Nanobody edits against Exodeoxyribonuclease III

Target, Exodeoxyribonuclease III: MKFVSFNINGLRARPHQLAAIVEKHQPDVIGLQETKVHDDMFPLEEVARLGYNVFYHGQKGHYGVALLTKETPIAVRRGFPDDGEEAQRRIIMAEIPVALRQRHSD

Starting nanobody, numbered sequentially along the chain: QVQLVESGGGLVQAGDSLRLSCAASGRTSGISAMGWFRQAPGKERERVASILWYTGITDYADSVKGRFTISRDNAKRTLYLQMNTLKPEDTAVYYCAALDYTGRFYWGQGTQVTVSS

Co-folded model of the target and the binder:
Amino acid sequence: MKFVSFNINGLRARPHQLAAIVEKHQPDVIGLQETKVHDDMFPLEEVARLGYNVFYHGQKGHYGVALLTKETPIAVRRGFPDDGEEAQRRIIMAEIPVALRQRHSD
Amino acid sequence: QVQLVESGGGLVQAGDSLRLSCAASGRTSGISAMGWFRQAPGKERERVASILWYTGITDYADSVKGRFTISRDNAKRTLYLQMNTLKPEDTAVYYCAALDYTGRFYWGQGTQVTVSS
Repeated sequence: MKFVSFNINGLRARPHQLAAIVEKHQPDVIGLQETKVHDDMFPLEEVARLGYNVFYHGQKGHYGVALLTKETPIAVRRGFPDDGEEAQRRIIMAEIPVALRQRHSD
Repeated sequence: QVQLVESGGGLVQAGDSLRLSCAASGRTSGISAMGWFRQAPGKERERVASILWYTGITDYADSVKGRFTISRDNAKRTLYLQMNTLKPEDTAVYYCAALDYTGRFYWGQGTQVTVSS
């Protein structure tokens, strides 16, 4: 399973950098930091067309995170349990079950 | 808020086929994926198949690969699960699910599938 953590520093300004990571590395999970886009303005369709589940927790101008996963999670959470509406949007968690894998002849 | 209603479950014999349907109504903006889960008596709910909302890319549990096919008809807003070569271990309640960008799951009420030997 391949993971990428990427501080994109403005998602809407740099969609080509995200696309390049996907093309070159084909990661199973991508964590984005500093998306700097409010959820209402997140480019969901454009990002999802890269072939991932897309989860995002963002605000205008500062911070913001997104999580992209090839496998569909069984659980996803945004923010800390005690966050209020005004809290900084900095965390997303996803549970992806790992079935018992037996590698025969691979 | 999306609402999901499953249909097509029933009692069949091993080796038979069955097709489940899931009608989606309400708001679908922000949906990341849809899928099928199942829960057998005394077992945890498990993912069976999923389909990414925008690309249609599918994924399957190993136990159903080659036998089950997830598909959708966007015009009818309906998700399907074609289940071929059914086995007694496929006996479960099957749930349709949608997953949105906030990580919220929306579940149908479930439809029973029973496979007798």

All structures and binding effects described here are computed, and none has been measured.

The first variant, Tyr101Ile in the binder's CDR3, is a far poorer predicted binder than the starting design, which remains the baseline. Tyr101 lies against target Asp39 and Tyr56 and shares a backbone hydrogen bond with the latter. With isoleucine, the nanobody cannot be placed reliably, perhaps because a short, branched side chain cannot cover the same surface as the ring.

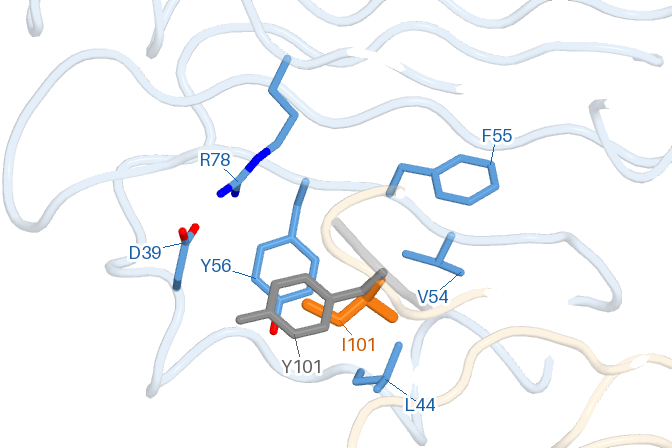
Tyr101Ile near target Asp39, Tyr56 and Arg78, with the old side chain gray, the new one orange and target residues blue. Throughout, dashed lines are the polar contacts of just the one model drawn; only those that persist from model to model count as bonds in the text.

With Leu52Phe + Tyr54Arg + Phe105Lys, predicted affinity is much lower. In the baseline, Leu52 rests on target Gly51, Tyr52 and Asn53, Tyr54 on the target helix at Leu44, Glu45 and Ala48, and Phe105 on target Ile74. The variant has no dependable bound structure. Putting charges on largely nonpolar patches may be costly, but no single edit can be blamed.

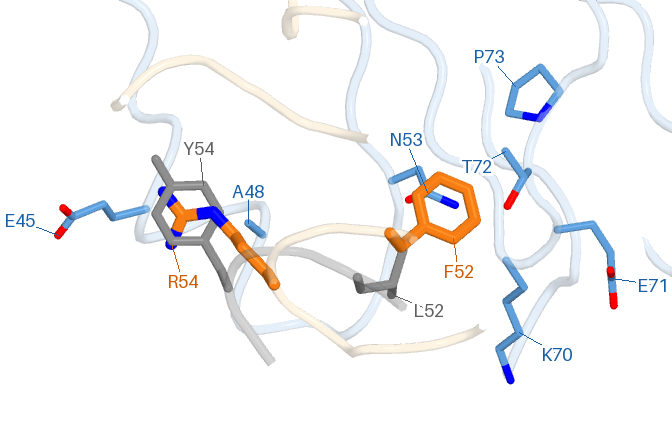
Leu52Phe and Tyr54Arg, with target Glu45, Ala48 and Asn53.

Ala33Asn + Tyr54Met + Gly103Ile comes out far behind in the prediction. It removes the Tyr54 ring from the target helix and enlarges two small residues: Ala33, which grazes target Asn53 and Thr72, and Gly103, which grazes target Phe55 and Val76. Crowding is possible, though the modelled complex is too uncertain to show it.

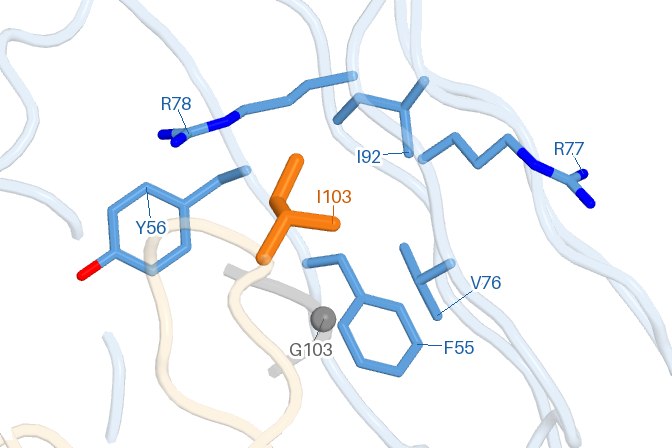
Gly103Ile beside target Phe55, Val76 and Arg78.

Gly30Arg + Ser32Thr + Ala33Asn + Tyr54Trp is a better predicted binder and becomes the baseline. Where glycine only brushed target Leu44, Arg30 hydrogen-bonds to target Tyr56 and the Phe42 backbone. Thr32 keeps serine's bond to the target Val54 backbone and, with its extra methyl group, also meets target Phe55. Asn33 bonds to target Asn53 and Thr72, while binder Ser50 loses its bond to that threonine. Trp54 covers target Glu45 and Ala48 but not Leu44. The fuller CDR1 contacts plausibly explain the gain, although the edits are not tested separately.

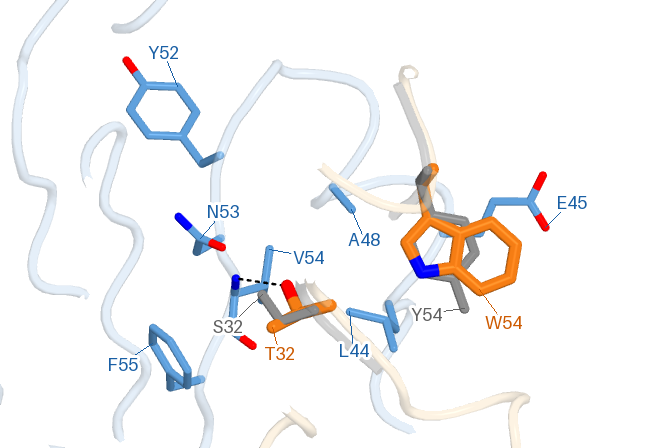
Tyr54Trp and Ser32Thr, with target Glu45, Ala48, Val54 and Phe55.

Asp100Val makes the modelled interaction stronger and is carried forward. Both side chains only skim target Phe55, so the contacts do not explain the result. Removing a charge beside a nonpolar part of the interface may help.

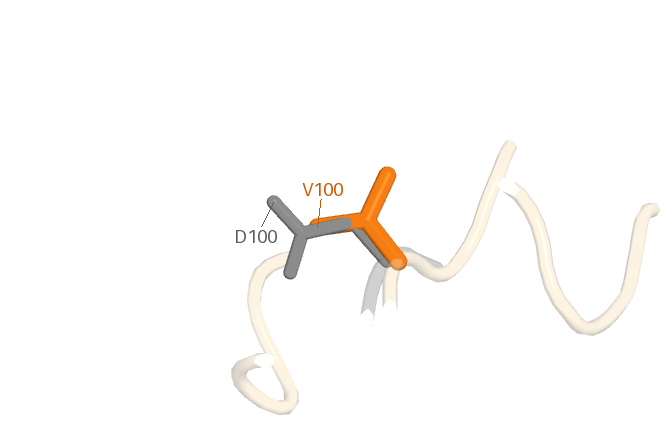
Asp100Val, with no target residue close enough to be drawn.

After Thr32Asn, predicted affinity is lower than the new baseline's. Asparagine keeps the bond to the target Val54 backbone but leans on target Asn53 and Val54 instead of Phe55, and binder Leu52 loses touch with Asn53. Threonine's methyl group probably suits the aromatic neighbour better than an amide does.

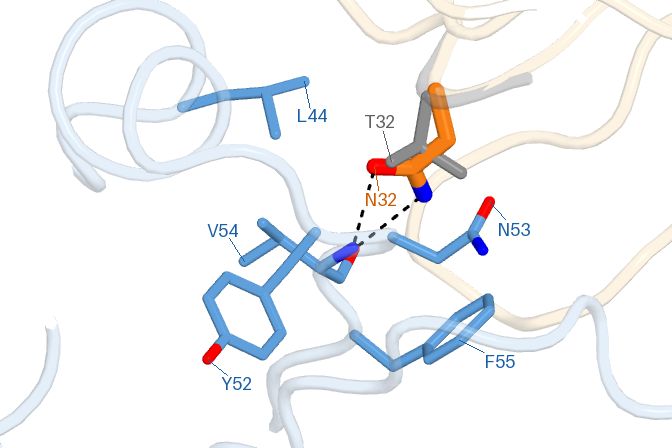
Thr32Asn among target Asn53, Val54 and Phe55.

Ile31Met + Thr55Ala + Gly56Asp comes out ahead in the prediction, and all three edits join the baseline. Locally, little changes: Met31 still just reaches target Leu44, Ala55 still sits against target Arg49, and binder position 56 has no lasting contact. Elsewhere, binder Arg27 gains a salt bridge with target Asp40, binder Asp59 is no longer near the like-charged target Glu71, and Tyr101 loses its backbone bond to target Tyr56. The benefit may come from a small shift in how the nanobody sits.

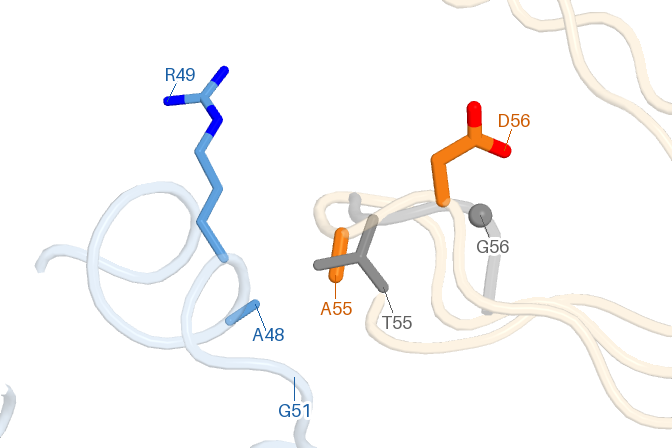
Thr55Ala and Gly56Asp, with target Ala48, Arg49 and Gly51.

Met31Ile + Thr32Asn + Leu52Gln leaves the modelled interaction much weaker. Binder position 31 stays peripheral, and Asn32 again gives up target Phe55. Gln52 bonds to the target backbone at Tyr52 and Lys70 but loses leucine's fit against Gly51 and Asn53, while Ala55 parts from target Arg49. The new hydrogen bonds apparently do not make up for the lost packing.

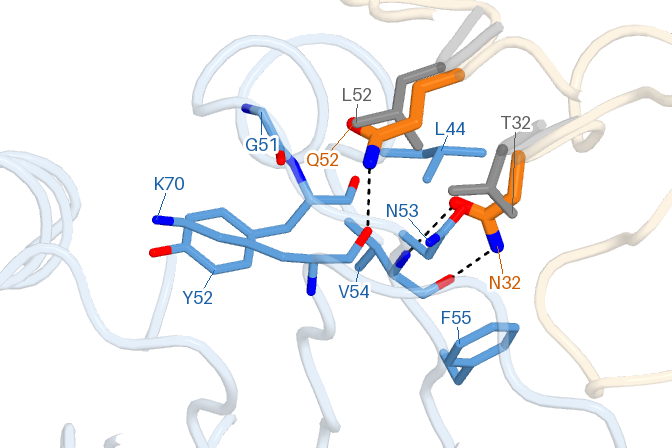
Thr32Asn and Leu52Gln near target Tyr52, Asn53, Phe55 and Lys70.

Thr32Ser + Ile57Val + Tyr101Trp + Thr102Ser gives a far poorer predicted binder. Ser32 keeps its hydrogen bond but no longer presses on target Asn53 and Phe55, Val57 loses a faint contact with target Gly51, and the Arg27 salt bridge goes. Trp101 reaches target Arg78 and restores the backbone bond to target Tyr56, and Ser102 adds a backbone hydrogen bond with Arg78. The CDR1 losses may outweigh these CDR3 additions.

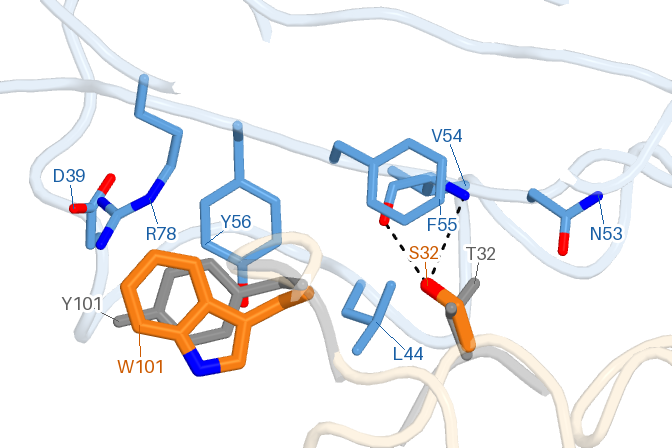
Tyr101Trp and Thr32Ser, with target Asp39, Phe55, Tyr56 and Arg78.

Gly103Trp falls far behind the baseline in the prediction. Glycine sits just within reach of target Phe55 and Val76, and with tryptophan no credible bound arrangement emerges. There is probably too little room for so large a ring.

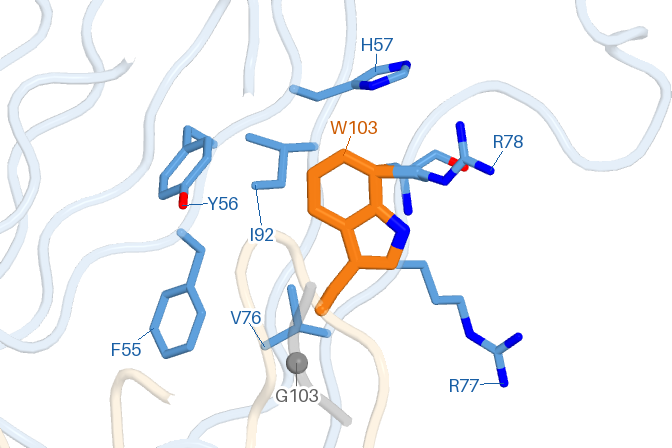
Gly103Trp next to target Phe55, Val76, Arg78 and Ile92.

For Gly103Leu, predicted affinity is also much lower, and the nanobody's placement is again uncertain. Since a smaller hydrophobic side chain fails too, the gap beside target Phe55 and Val76 may be very narrow, or the loop may need a backbone shape that glycine adopts most easily.

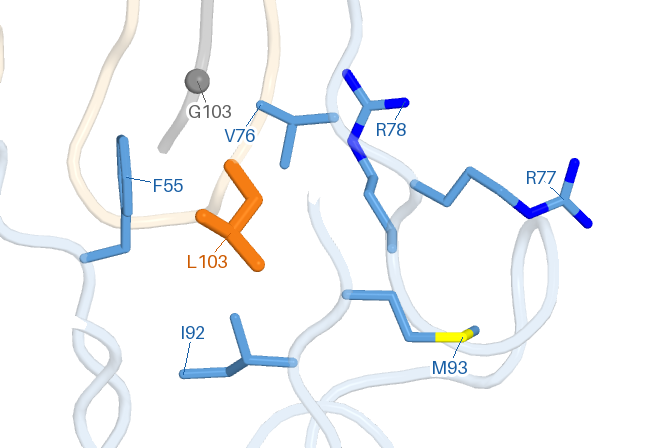
Gly103Leu with target Phe55, Val76, Ile92 and Met93.

With Leu52Ile + Ile57Val + Tyr101Gln, the modelled interaction gets much weaker. Ile52 loses target Gly51, which Val57 only brushes. Gln101 contacts target Tyr56 and bonds to its backbone but leaves target Asp39 uncovered. Binder Asn33 settles against target Asn53 as Thr32 leaves it, and binder Asp59 is back near target Glu71. Lost packing and renewed repulsion could both contribute.

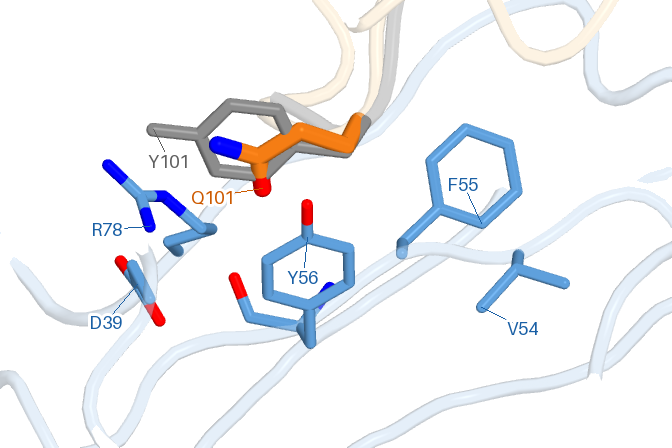
Tyr101Gln beside target Asp39, Phe55 and Tyr56.

Thr32Asn + Leu52Arg + Trp54Phe + Val100Asp is a much poorer predicted binder. Arg52 trades all of leucine's packing for a bond to the target Lys70 backbone, and binder Arg27, Arg30 and Ala55 lose their contacts with target Asp40, Asp39 and Arg49, respectively. Asn32 keeps target Phe55 here, Phe54 adds target Leu44, and Asp100 stays marginal. The single edits at 32 and 100 already favor threonine and valine, so the cost is probably shared.

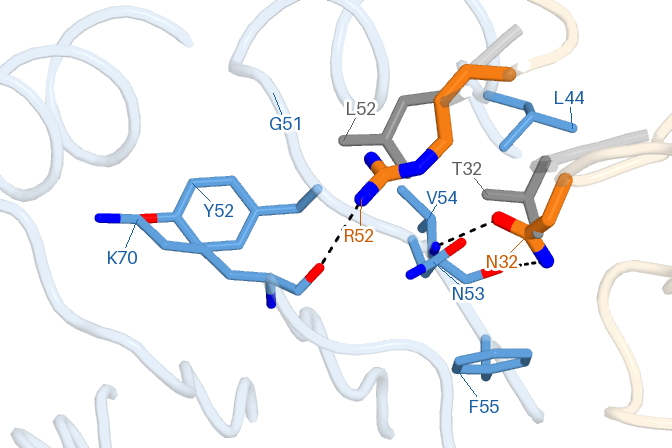
Thr32Asn and Leu52Arg near target Asn53, Phe55 and Lys70.

Asn33Ser leaves predicted affinity about the same, and the baseline keeps asparagine. Serine holds the hydrogen bond to target Asn53 but not the one to Thr72, and the Arg27 salt bridge disappears. This suggests that neither lost contact is essential.

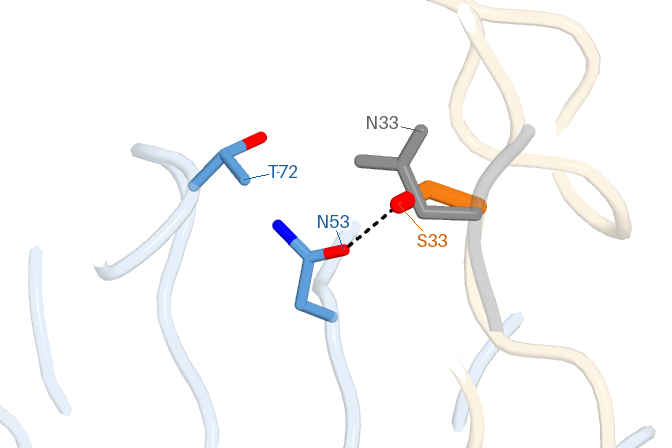
Asn33Ser with target Asn53 and Thr72.

Thr32Asn + Leu52Arg + Trp54Phe comes out far behind in the prediction, even with Val100 retained. Arg52 bonds to the target backbone at Gly51 and Lys70 but preserves leucine's packing only at Tyr52. Asn32 loses target Phe55, and the Arg27 and Ala55 contacts go, although Phe54 gains target Leu44 and Ile57 gains target Gly51. As with glutamine, a long polar side chain seems a poor substitute for Leu52, though neither is tried alone.

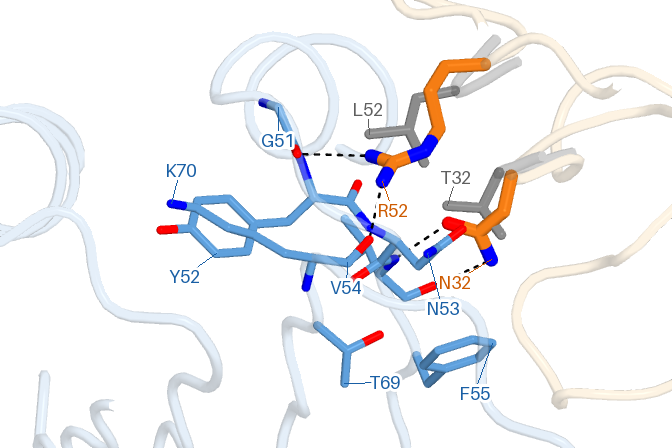
Thr32Asn and Leu52Arg, with target Gly51, Tyr52, Val54 and Lys70.

Thr32Asp sharply lowers predicted affinity. The bond to the target Val54 backbone and the packing against Asn53 and Phe55 vanish, as does the Arg27 salt bridge, and aspartate makes only glancing contact with target Ala48 and Tyr52. A likely reason is that a carboxylate is costly to bury and cannot donate a hydrogen bond as a hydroxyl can.

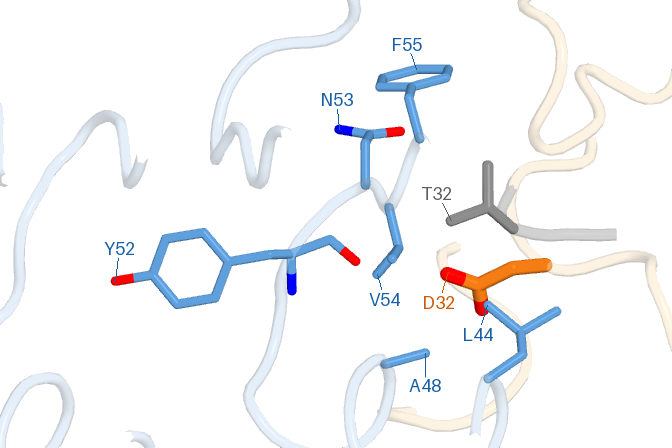
Thr32Asp among target Ala48, Tyr52, Val54 and Phe55.

With Arg30Gly + Asn33Ser + Ala55Val, the modelled interaction gets weaker. Glycine loses the bond that Arg30 makes to the target Asp39 backbone in this baseline. Ser33 again bonds only to target Asn53, Val55 stays against target Arg49, the Arg27 salt bridge goes, and Tyr101 regains its backbone bond. Because Asn33Ser alone changes little, the cost probably lies with Arg30Gly, Ala55Val or the combination.

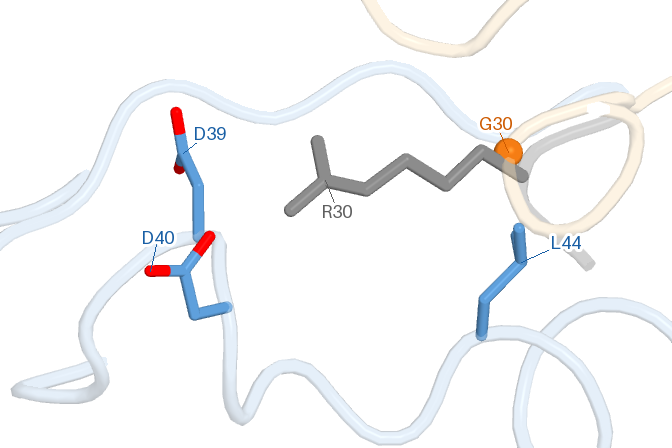
Arg30Gly near target Asp39, Asp40 and Leu44.

The best design carries Gly30Arg + Ile31Met + Ser32Thr + Ala33Asn + Tyr54Trp + Thr55Ala + Gly56Asp + Asp100Val. It is a far better predicted binder than the start, and its interface is modelled with confidence.

Final sequence: QVQLVESGGGLVQAGDSLRLSCAASGRTSRMTNMGWFRQAPGKERERVASILWWADITDYADSVKGRFTISRDNAKRTLYLQMNTLKPEDTAVYYCAALVYTGRFYWGQGTQVTVSS

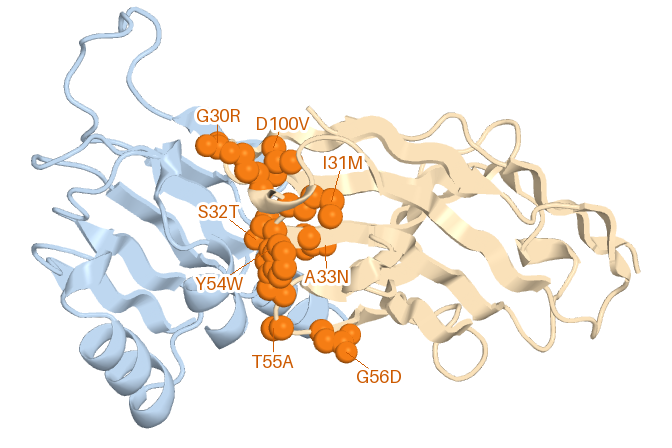
The final complex, with the target pale blue, the binder pale orange and side chains that differ from the start as orange spheres.

The predictions favor a binder that fits closely along target Gly51 to Tyr56 and the neighbouring helix. Binder position 32 does best with threonine, which combines a hydrogen bond to the target Val54 backbone with packing against Phe55. Position 33 accepts asparagine or serine, both small polar partners for target Asn53. Leucine is favored at 52, tyrosine at 101 against target Asp39 and Tyr56, and valine over aspartate at 100. Binder Arg30, Trp54 and Ala55 engage the target's helical residues, though their support comes only from combined edits, while Leu99 and Thr102 cover target Phe55 and Arg78.

The predictions disfavor bulk in place of the binder's Gly103, aspartate or asparagine at 32, isoleucine at 101 and, less certainly, long polar side chains at 52. Variants that gain hydrogen bonds while giving up packing along the target strand consistently fall behind.